User: The target is the sce7726 family protein from Micrococcales, possibly just one domain of it.

Target sequence: MRDGEIRHALLQQLAADHAHDPDTRVWPELSLCLGEARVDVGVVNGALSGFEIKSARDRLTRLPRQREVYERCLDYVTIVIEERWSPTLASHVPEWWGVIVARQSGSRVMLDDVRPALRNSSVDPLAVAQLLWRDEAAAVVMDRGIRERTSRLTRWDLWDLLVEHLTLDELACTVRNHLRARPVREATALPTPDGAMSRSTAT

Starting minibinder: FPRRFLRYLARLDRRMERVLRAMRAEGDYGGAYRLNRLESQYYYAYEYARRTGSPYYRELLAEAIRALERFMEEYERRRQ

Modelled complex:
């Protein structure tokens, strides 16, 4: 199996699992901790969840760094592994990570939920704040009355202010709201009505 | 640091974010990673120059700023 086939199967499952929830958003390639790592699929709703895909072609050399970054940023982490990796990877992931096993069945990739993820207790407020774009961070700082003006502040100044003035719960909730409000390039490719083109013209 | 310099740094920071967002929108994650590495070097030099007033860290800051500007100018030129 190739990474793209596993990713496609995962995105289809996530779309189906969350079809009833208009507030859930799915983001491919979510950058964390200023790009120190990028999780293959992010999911945002009442929590920030990450799914890391490991196919048979992958090496595990990046996994220790990925683990460190994901632990600082994500409420839940699930590793999605090709069946071949299953016994080896048990020693490389924390017990709080969920596990999904990808199996080839004919021309399809089937996903098997082996264990659920548990909530992370080690989230770092600064790593959470750093998920915000400058405009978003500035808006929160101003809306919360922390500063009257932000035009001379850098992103680092703004993130530090958010960490100083918000609880982790307030900060995480605000961050999730902004992530959900963003234009989502590939994540909005959830199944659309078959063959129907919008009859919209530029009116 | 003088107010004019702080205003310049705020403009630089906005430019860095604009370039980063454009790179991610294009799927240029390698470029985005390189930009974030340069940003980290800049922030490190800025904090230590601010805290200490050291000529060494001020020179590192100047070098980091030049590297950022060069990287972003090259990116923006390629997009024309």
């Amino acid at each position: 199996m190739r990474d793209g086939e596993i990713r496609h199967a995962l995105l289809q499952q996530l779309a189906a699992d969350h079809a009833h929830d208009p507030d859930t958003r799915v983001w491919p390639e979510l950058s964390l901790c200023l790009g120190e790592a990028r999780v293959d699929v992010g999911v945002v709703n009442g929590a920030l969840s990450g799914f890391e895909i490991k196919s048979a072609r992958d090496r595990l050399t990046r996994l220790p760094r990925q683990r460190e970054v994901y632990e600082r940023c994500l409420d839940y982490v699930t590793i999605v592994i090709e069946e071949r990796w299953s016994p080896t990877l048990a020693s490389h992931v924390p017990e709080w990570w969920g596990v999904i096993v990808a199996r080839q069945s004919g021309s399809r990739v089937m996903l098997d939920d082996v264990r659920p993820a548990l909530r992370n207790s080690s989230v770092d407020p600064l790593a959470v704040a750093q998920l915000l774009w400058r405009d978003e961070a500035a808006a929160v700082v101003m809306d919360r009355g922390i500063r009257e003006r932000t035009s001379r502040l850098t992103r680092w100044d703004l993130w530090d202010l958010l960490v100083e003035h918000l609880t982790l719960d307030e900060l995480a909730c605000t961050v999730r709201n902004h992530l959900r409000a963003r234009p989502v390039r590939e994540a909005t490719a959830l199944p659309t009505p078959d063959g129907a083109m919008s009859r919209s013209t530029a009116t | 640091f003088p107010r004019r310099f702080l205003r310049y740094l705020a403009r630089l920071d906005r430019r860095m974010e604009r370039v980063l967002r454009a790179m991610r929108a294009e799927g240029d994650y390698g470029g985005a990673y390189r930009l974030n590495r340069l940003e980290s070097q800049y922030y490190y030099a800025y904090e230590y120059a601010r805290r200490t007033g050291s000529p060494y860290y001020r020179e590192l800051l100047a070098e980091a700023i030049r590297a950022l500007e060069r990287f972003m100018e090259e990116y923006e030129r390629r997009r024309q």

Advisor: All structures and binding effects here are predictions rather than measurements.

User: The binder's E26, in helix 1, has no stable contact with the target. How does E26R compare with the starting design?

Advisor: It probably underperforms, and no reliable bound pose emerges. The contacts don't explain why.

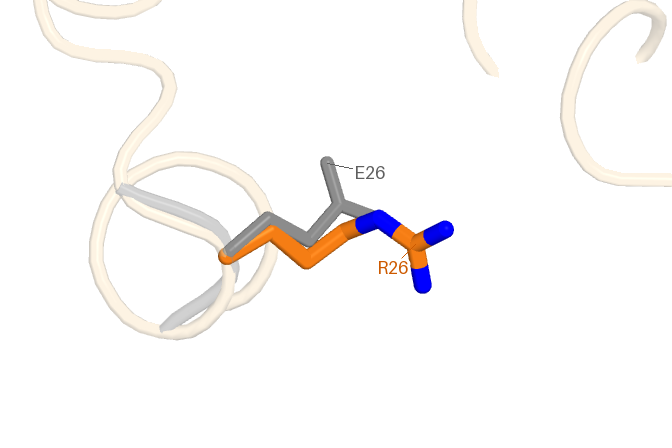
E26R overlaid on the earlier pose, with the old side chain gray and the new one orange; target residues, blue in these close-ups, are too distant to appear. Dashes in these pictures mark polar contacts in a single prediction; the description keeps to bonds found in a majority of the models.

User: N36, in binder helix 2, rests against target L34 and hydrogen-bonds to its backbone. Does N36A make the binder stick better?

Advisor: Yes, predicted binding improves, making this the current lead. Alanine sits against target L34 and G35, and the pose shifts so that binder Y33 and S40 hydrogen-bond to target R65 and E36, respectively. A smaller side chain may let the helix settle against this loop.

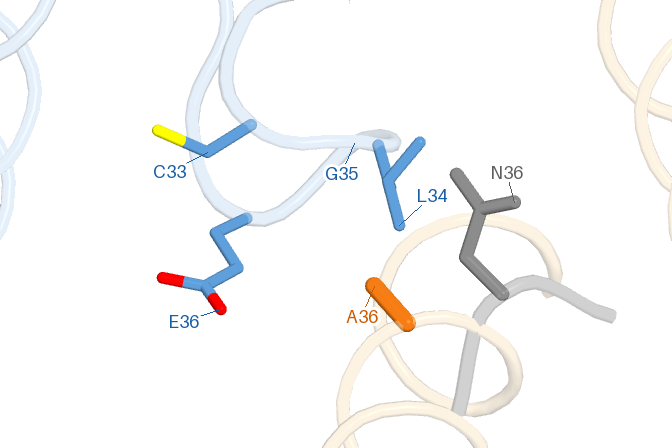
N36A beside target C33, L34, G35 and E36.

User: E17, in helix 1, lies against target W133, R134 and R155 and hydrogen-bonds to the R134 backbone. Is E17A a gain-of-binding variant?

Advisor: No, it is predicted to lose heavily, with no dependable pose. Alanine probably cannot fill that space, and its side chain cannot hydrogen-bond.

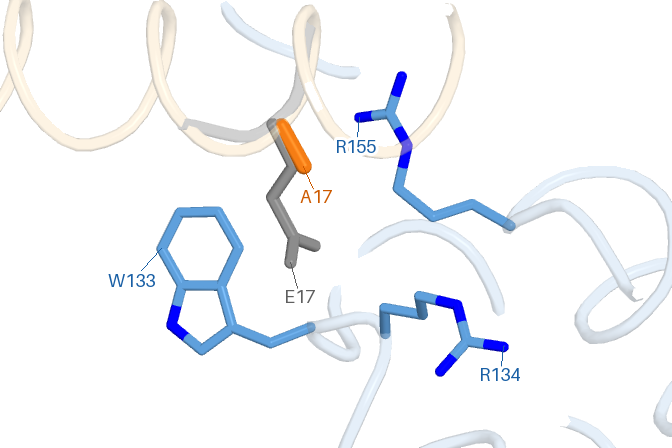
E17A on the earlier pose, with target W133, R134 and R155.

User: Binder R24 touches target S31 and W133, and Y29 touches R38. Y33 contacts target E36 and R65, while Y43 meets W156 and hydrogen-bonds to D160. Does R24D+Y29F+Y33E+Y43S strengthen or weaken the complex?

Advisor: It weakens the modelled complex greatly. D24 only grazes target S31, F29 touches E29 and R38, E33 forms salt bridges with R38 and R62, and S43 still meets W156. The pose shifts, separating binder A36 from target L34 and breaking the S40 hydrogen bond. Those losses may outweigh the new salt bridges, but no single substitution can be blamed.

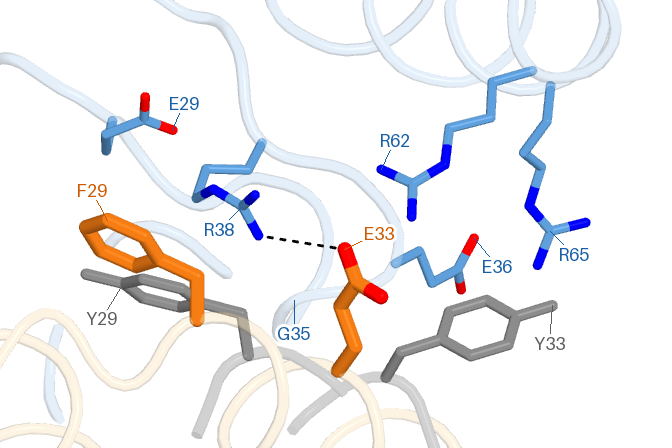
Y29F and Y33E with target E29, G35, E36, R38, R62 and R65.

User: A32, in helix 2, just brushes target L34. If I introduce A32N, does binding go down?

Advisor: Yes, predicted binding drops sharply, and the pose becomes uncertain. A larger, polar side chain may fit poorly so near the leucine.

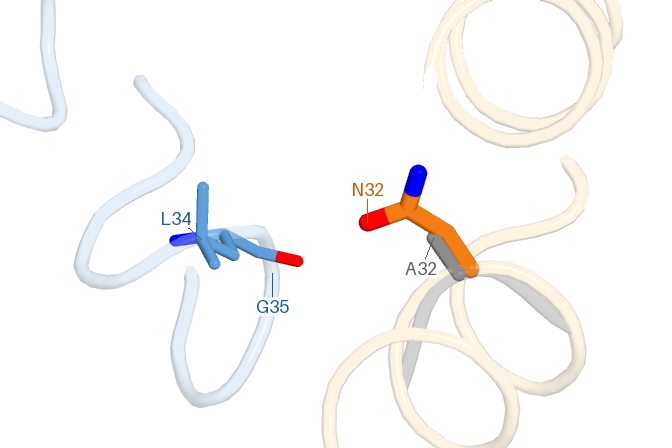
A32N on the earlier pose, near target L34 and G35.

User: Return to E17, nestled against target W133, R134 and R155. How does E17M compare with the current lead?

Advisor: It probably performs far worse, with no convincing pose. Methionine offers length without charge or a good hydrogen-bonding tip. Together with alanine, it suggests that the carboxylate matters.

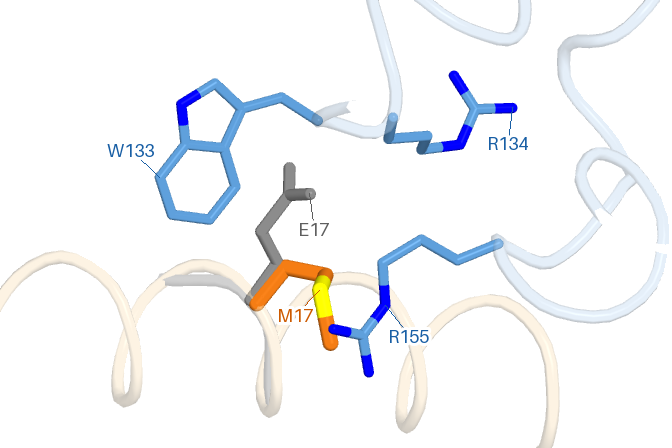
E17M on the earlier pose, with target W133, R134 and R155.

User: Binder D13 touches target T154 and holds R155 by a salt bridge and a backbone hydrogen bond. R21 contacts target W133 and D135, Y43 contacts W156 and D160, and E47 sits near the like-charged D160. Does D13E+R21K+Y43M+E47R improve binding?

Advisor: No, predicted binding is much worse, and no trustworthy pose remains. Glutamate might overreach where aspartate fits R155, though the other substitutions could equally be responsible.

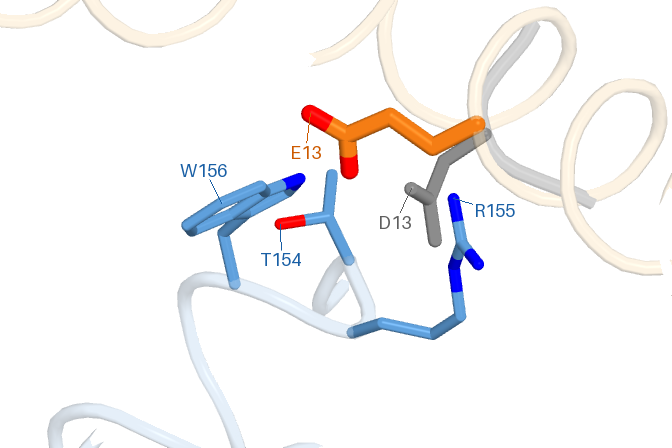
D13E on the earlier pose, with target T154, R155 and W156.

User: S40, in helix 2, hydrogen-bonds to target E36. Should S40Y count as a gain of binding?

Advisor: Yes, the predicted gain is large, and it becomes the current lead. Tyrosine packs against target C33, L34, E36, Q130 and W156 and hydrogen-bonds to Q130, while binder E39 now touches L34. The ring probably fills a hollow that serine left empty, with its hydroxyl finding a polar partner.

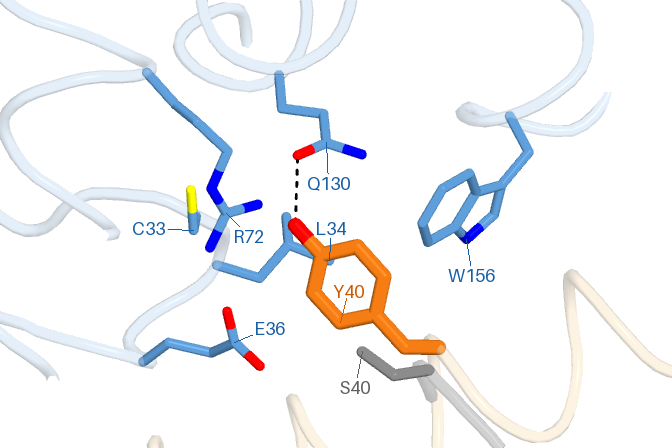
S40Y with target C33, L34, E36, R72, Q130 and W156.

User: E39, in helix 2, touches target L34 and forms a salt bridge with R155. Does E39Q strengthen or weaken the complex?

Advisor: It is expected to weaken it severely, leaving no reliable pose. Glutamine keeps nearly the same shape, so the negative charge facing R155 is probably what counts.

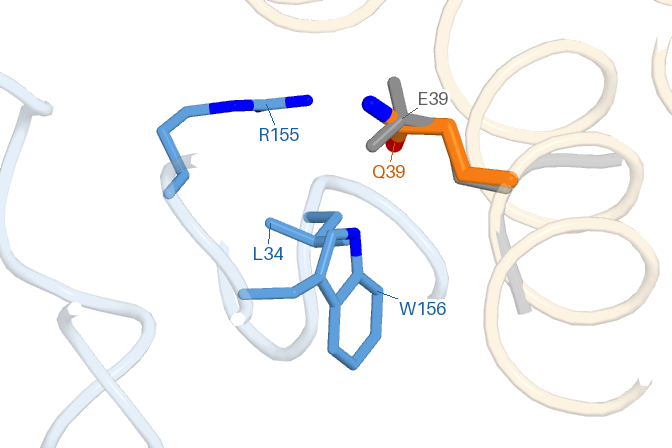
E39Q on the earlier pose, with target L34, R155 and W156.

User: Binder L20 rests on target W133, R24 on S31 and W133, and Y33 on E36 and R65. Y42 has no lasting contact. With L20N+R24D+Y33E+Y42F, does binding go down?

Advisor: No, predicted binding goes up, giving a new current lead. N20 hydrogen-bonds to the target's L34 backbone and D24 to S31. E33 touches target E36 and pairs with R62, while F42 stays unengaged. Binder Y29 gains target E29, and binder R37 loses its salt bridge to E36. The new polar contacts may help collectively. R24D and Y33E also appeared in a losing variant, so context seems to matter.

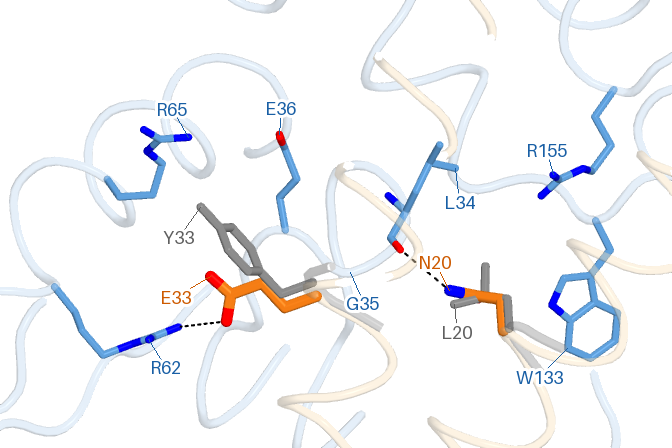
Y33E and L20N with target L34, G35, E36, R62, R65, W133 and R155.

User: D24, in helix 1, now hydrogen-bonds to target S31. How does D24G compare?

Advisor: It probably matches the current lead, which keeps D24. Glycine makes no persistent contact, suggesting that this hydrogen bond contributes little.

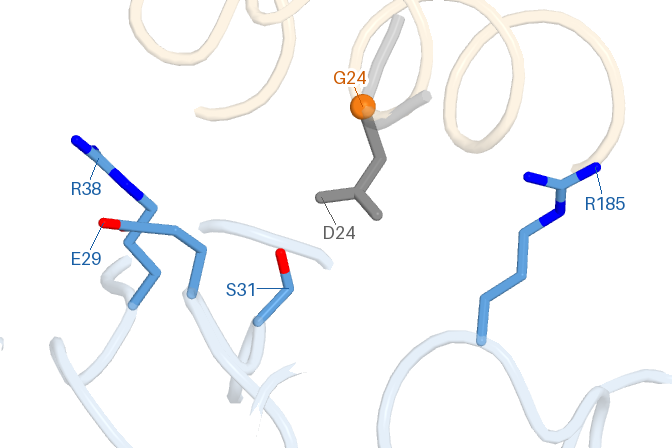
D24G with target E29, S31, R38 and R185.

User: Binder Y43 lies against target W156 and hydrogen-bonds to D160, E47 is near that same aspartate, and E73 in helix 3 has no regular partner. Does Y43G+E47K+E73D make the binder stick better?

Advisor: Yes, modelled binding improves, and the current lead takes all three. G43 hardly reaches target W156, and neither K47 nor D73 holds a contact. However, binder F42 now packs against W156, and Y46 touches target T154 and hydrogen-bonds to D157. Removing bulk may let these neighbors approach, and losing E47 may ease repulsion, but the effects cannot be separated.

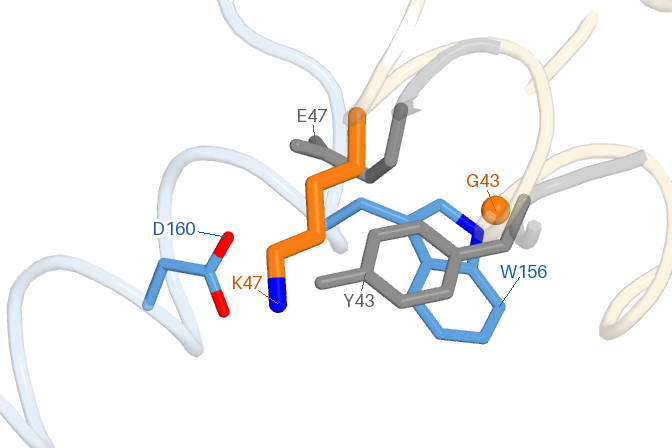
Y43G and E47K with target W156 and D160.

User: Binder E17 holds target W133, R134 and R155, R21 touches W133, and Y40 sits between L34, Q130 and W156. Is E17W+R21I+Y40W a gain-of-binding variant?

Advisor: No, the predicted loss is large. W17 touches target W133 and R155 but loses R134, and I21 disengages. W40 reaches target L126, Q130 and W156, giving up C33, L34, E36 and the hydrogen bond. Losing E17 could suffice, judging by its single substitutions, so W40's own effect is unclear.

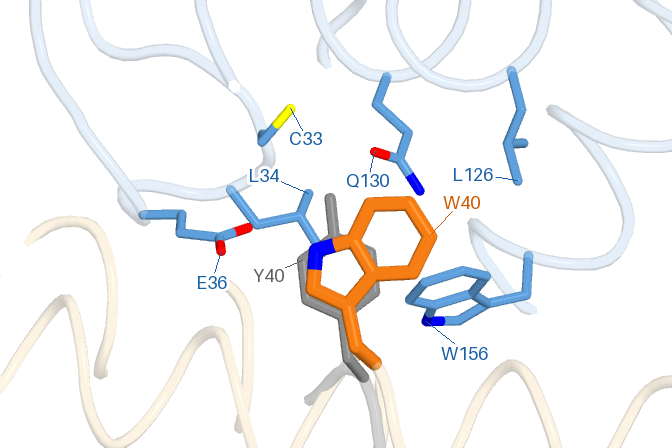
Y40W with target C33, L34, E36, L126, Q130 and W156.

User: E17 has those same partners, D24 now pairs with target R38, A36 lies against target L34, G35 and E36, and E39 pairs with R155. Does E17W+D24Y+A36R+E39W strengthen or weaken the complex?

Advisor: It weakens it greatly in the prediction, with no credible pose. Two apparently important acids disappear, and arginine may crowd the loop that alanine fits.

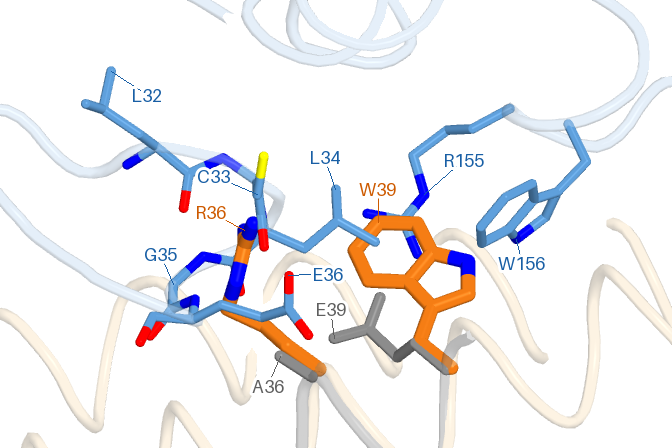
A36R and E39W on the earlier pose, with target L32, C33, L34, G35, E36, R155 and W156.

User: R79, in binder helix 3, makes no sustained target contact. Does R79Q lower binding?

Advisor: No, predicted binding holds about steady, and the current lead keeps R79. Glutamine is likewise unengaged, as fits a position outside the interface.

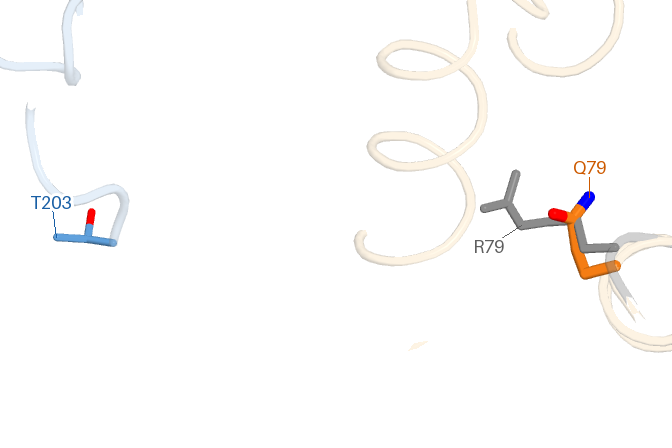
R79Q with target T203.

User: Binder E39 contacts target L34 and R155, Y40 occupies the hollow by Q130, and G43 skims W156. How does E39I+Y40R+G43F compare with the current lead?

Advisor: It probably underperforms. I39 only brushes target L34 and R155, R40 pairs with E36 but approaches the like-charged R65, and F43 packs against L34, W156 and W159. Binder E17 gains a salt bridge to R155 and K47 touches W156, but A36 loses L34, F42 loses W156, and R50 loses target D160. The new contacts may only partly repay the loss of E39 and Y40.

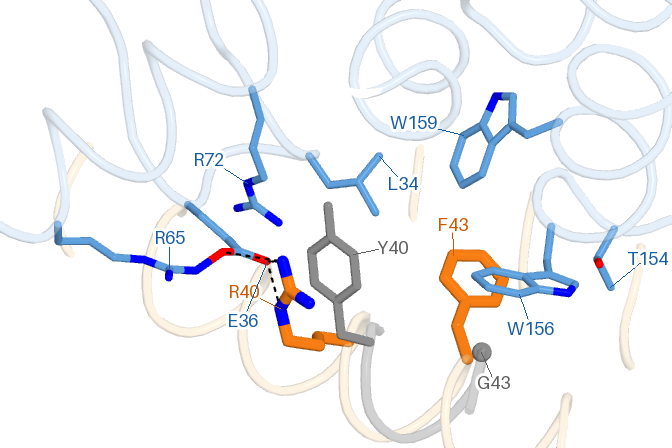
Y40R and G43F with target L34, E36, R65, R72, T154, W156 and W159.

User: In helix 1, R7 and A10 touch target R152, D13 binds T154 and R155, and E17 meets W133, R134 and R155. Does R7P+A10K+D13P+E17W improve binding?

Advisor: No, predicted binding is far worse, without a dependable pose. Prolines may disrupt the helix, lysine adds positive charge near R152, and both acids beside R155 are gone.

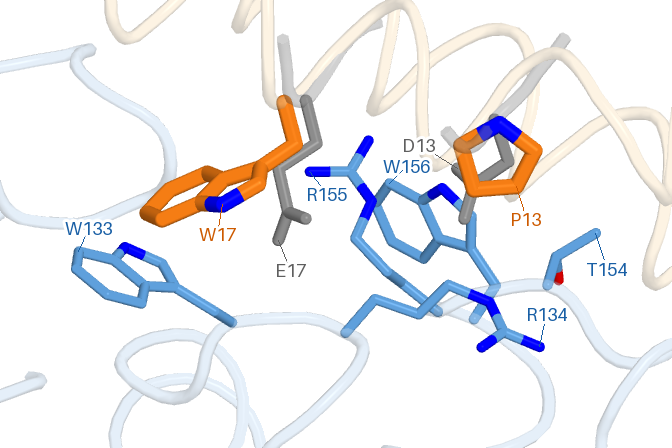
D13P and E17W on the earlier pose, with target W133, R134, T154, R155 and W156.

User: Which design comes out best overall?

Advisor: The one carrying L20N+R24D+Y33E+N36A+S40Y+Y42F+Y43G+E47K+E73D. It is predicted to bind far better than the start, with a confidently modelled interface.

Final sequence: FPRRFLRYLARLDRRMERVNRAMDAEGDYGGAERLARLEYQFGYAYKYARRTGSPYYRELLAEAIRALERFMDEYERRRQ

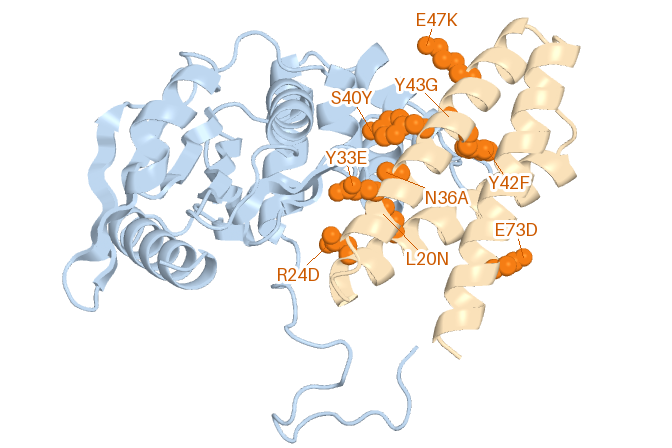
The final complex, with the target pale blue, the binder pale orange and side chains that differ from the start as orange spheres.

User: What does this target want from a binder?

Advisor: The predictions favor acidic side chains around target R134 and R155. Binder E17 and E39 have the most direct support, while D13 is well placed but was never changed alone. They also favor alanine at binder positions 32 and 36, beside the target's L34 loop, and tyrosine at 40, packed between L34 and W156 and hydrogen-bonded to Q130.

With less certainty, they favor glycine at binder 43, with F42 and Y46 against target W156, R50 pairing with D157 and D160, and N20 bonding to the L34 backbone. Binder positions 24 and 79 appear tolerant.

The predictions argue against neutralizing E17 or E39, crowding the L34 loop, placing arginine at 26 and, probably, putting proline within helix 1.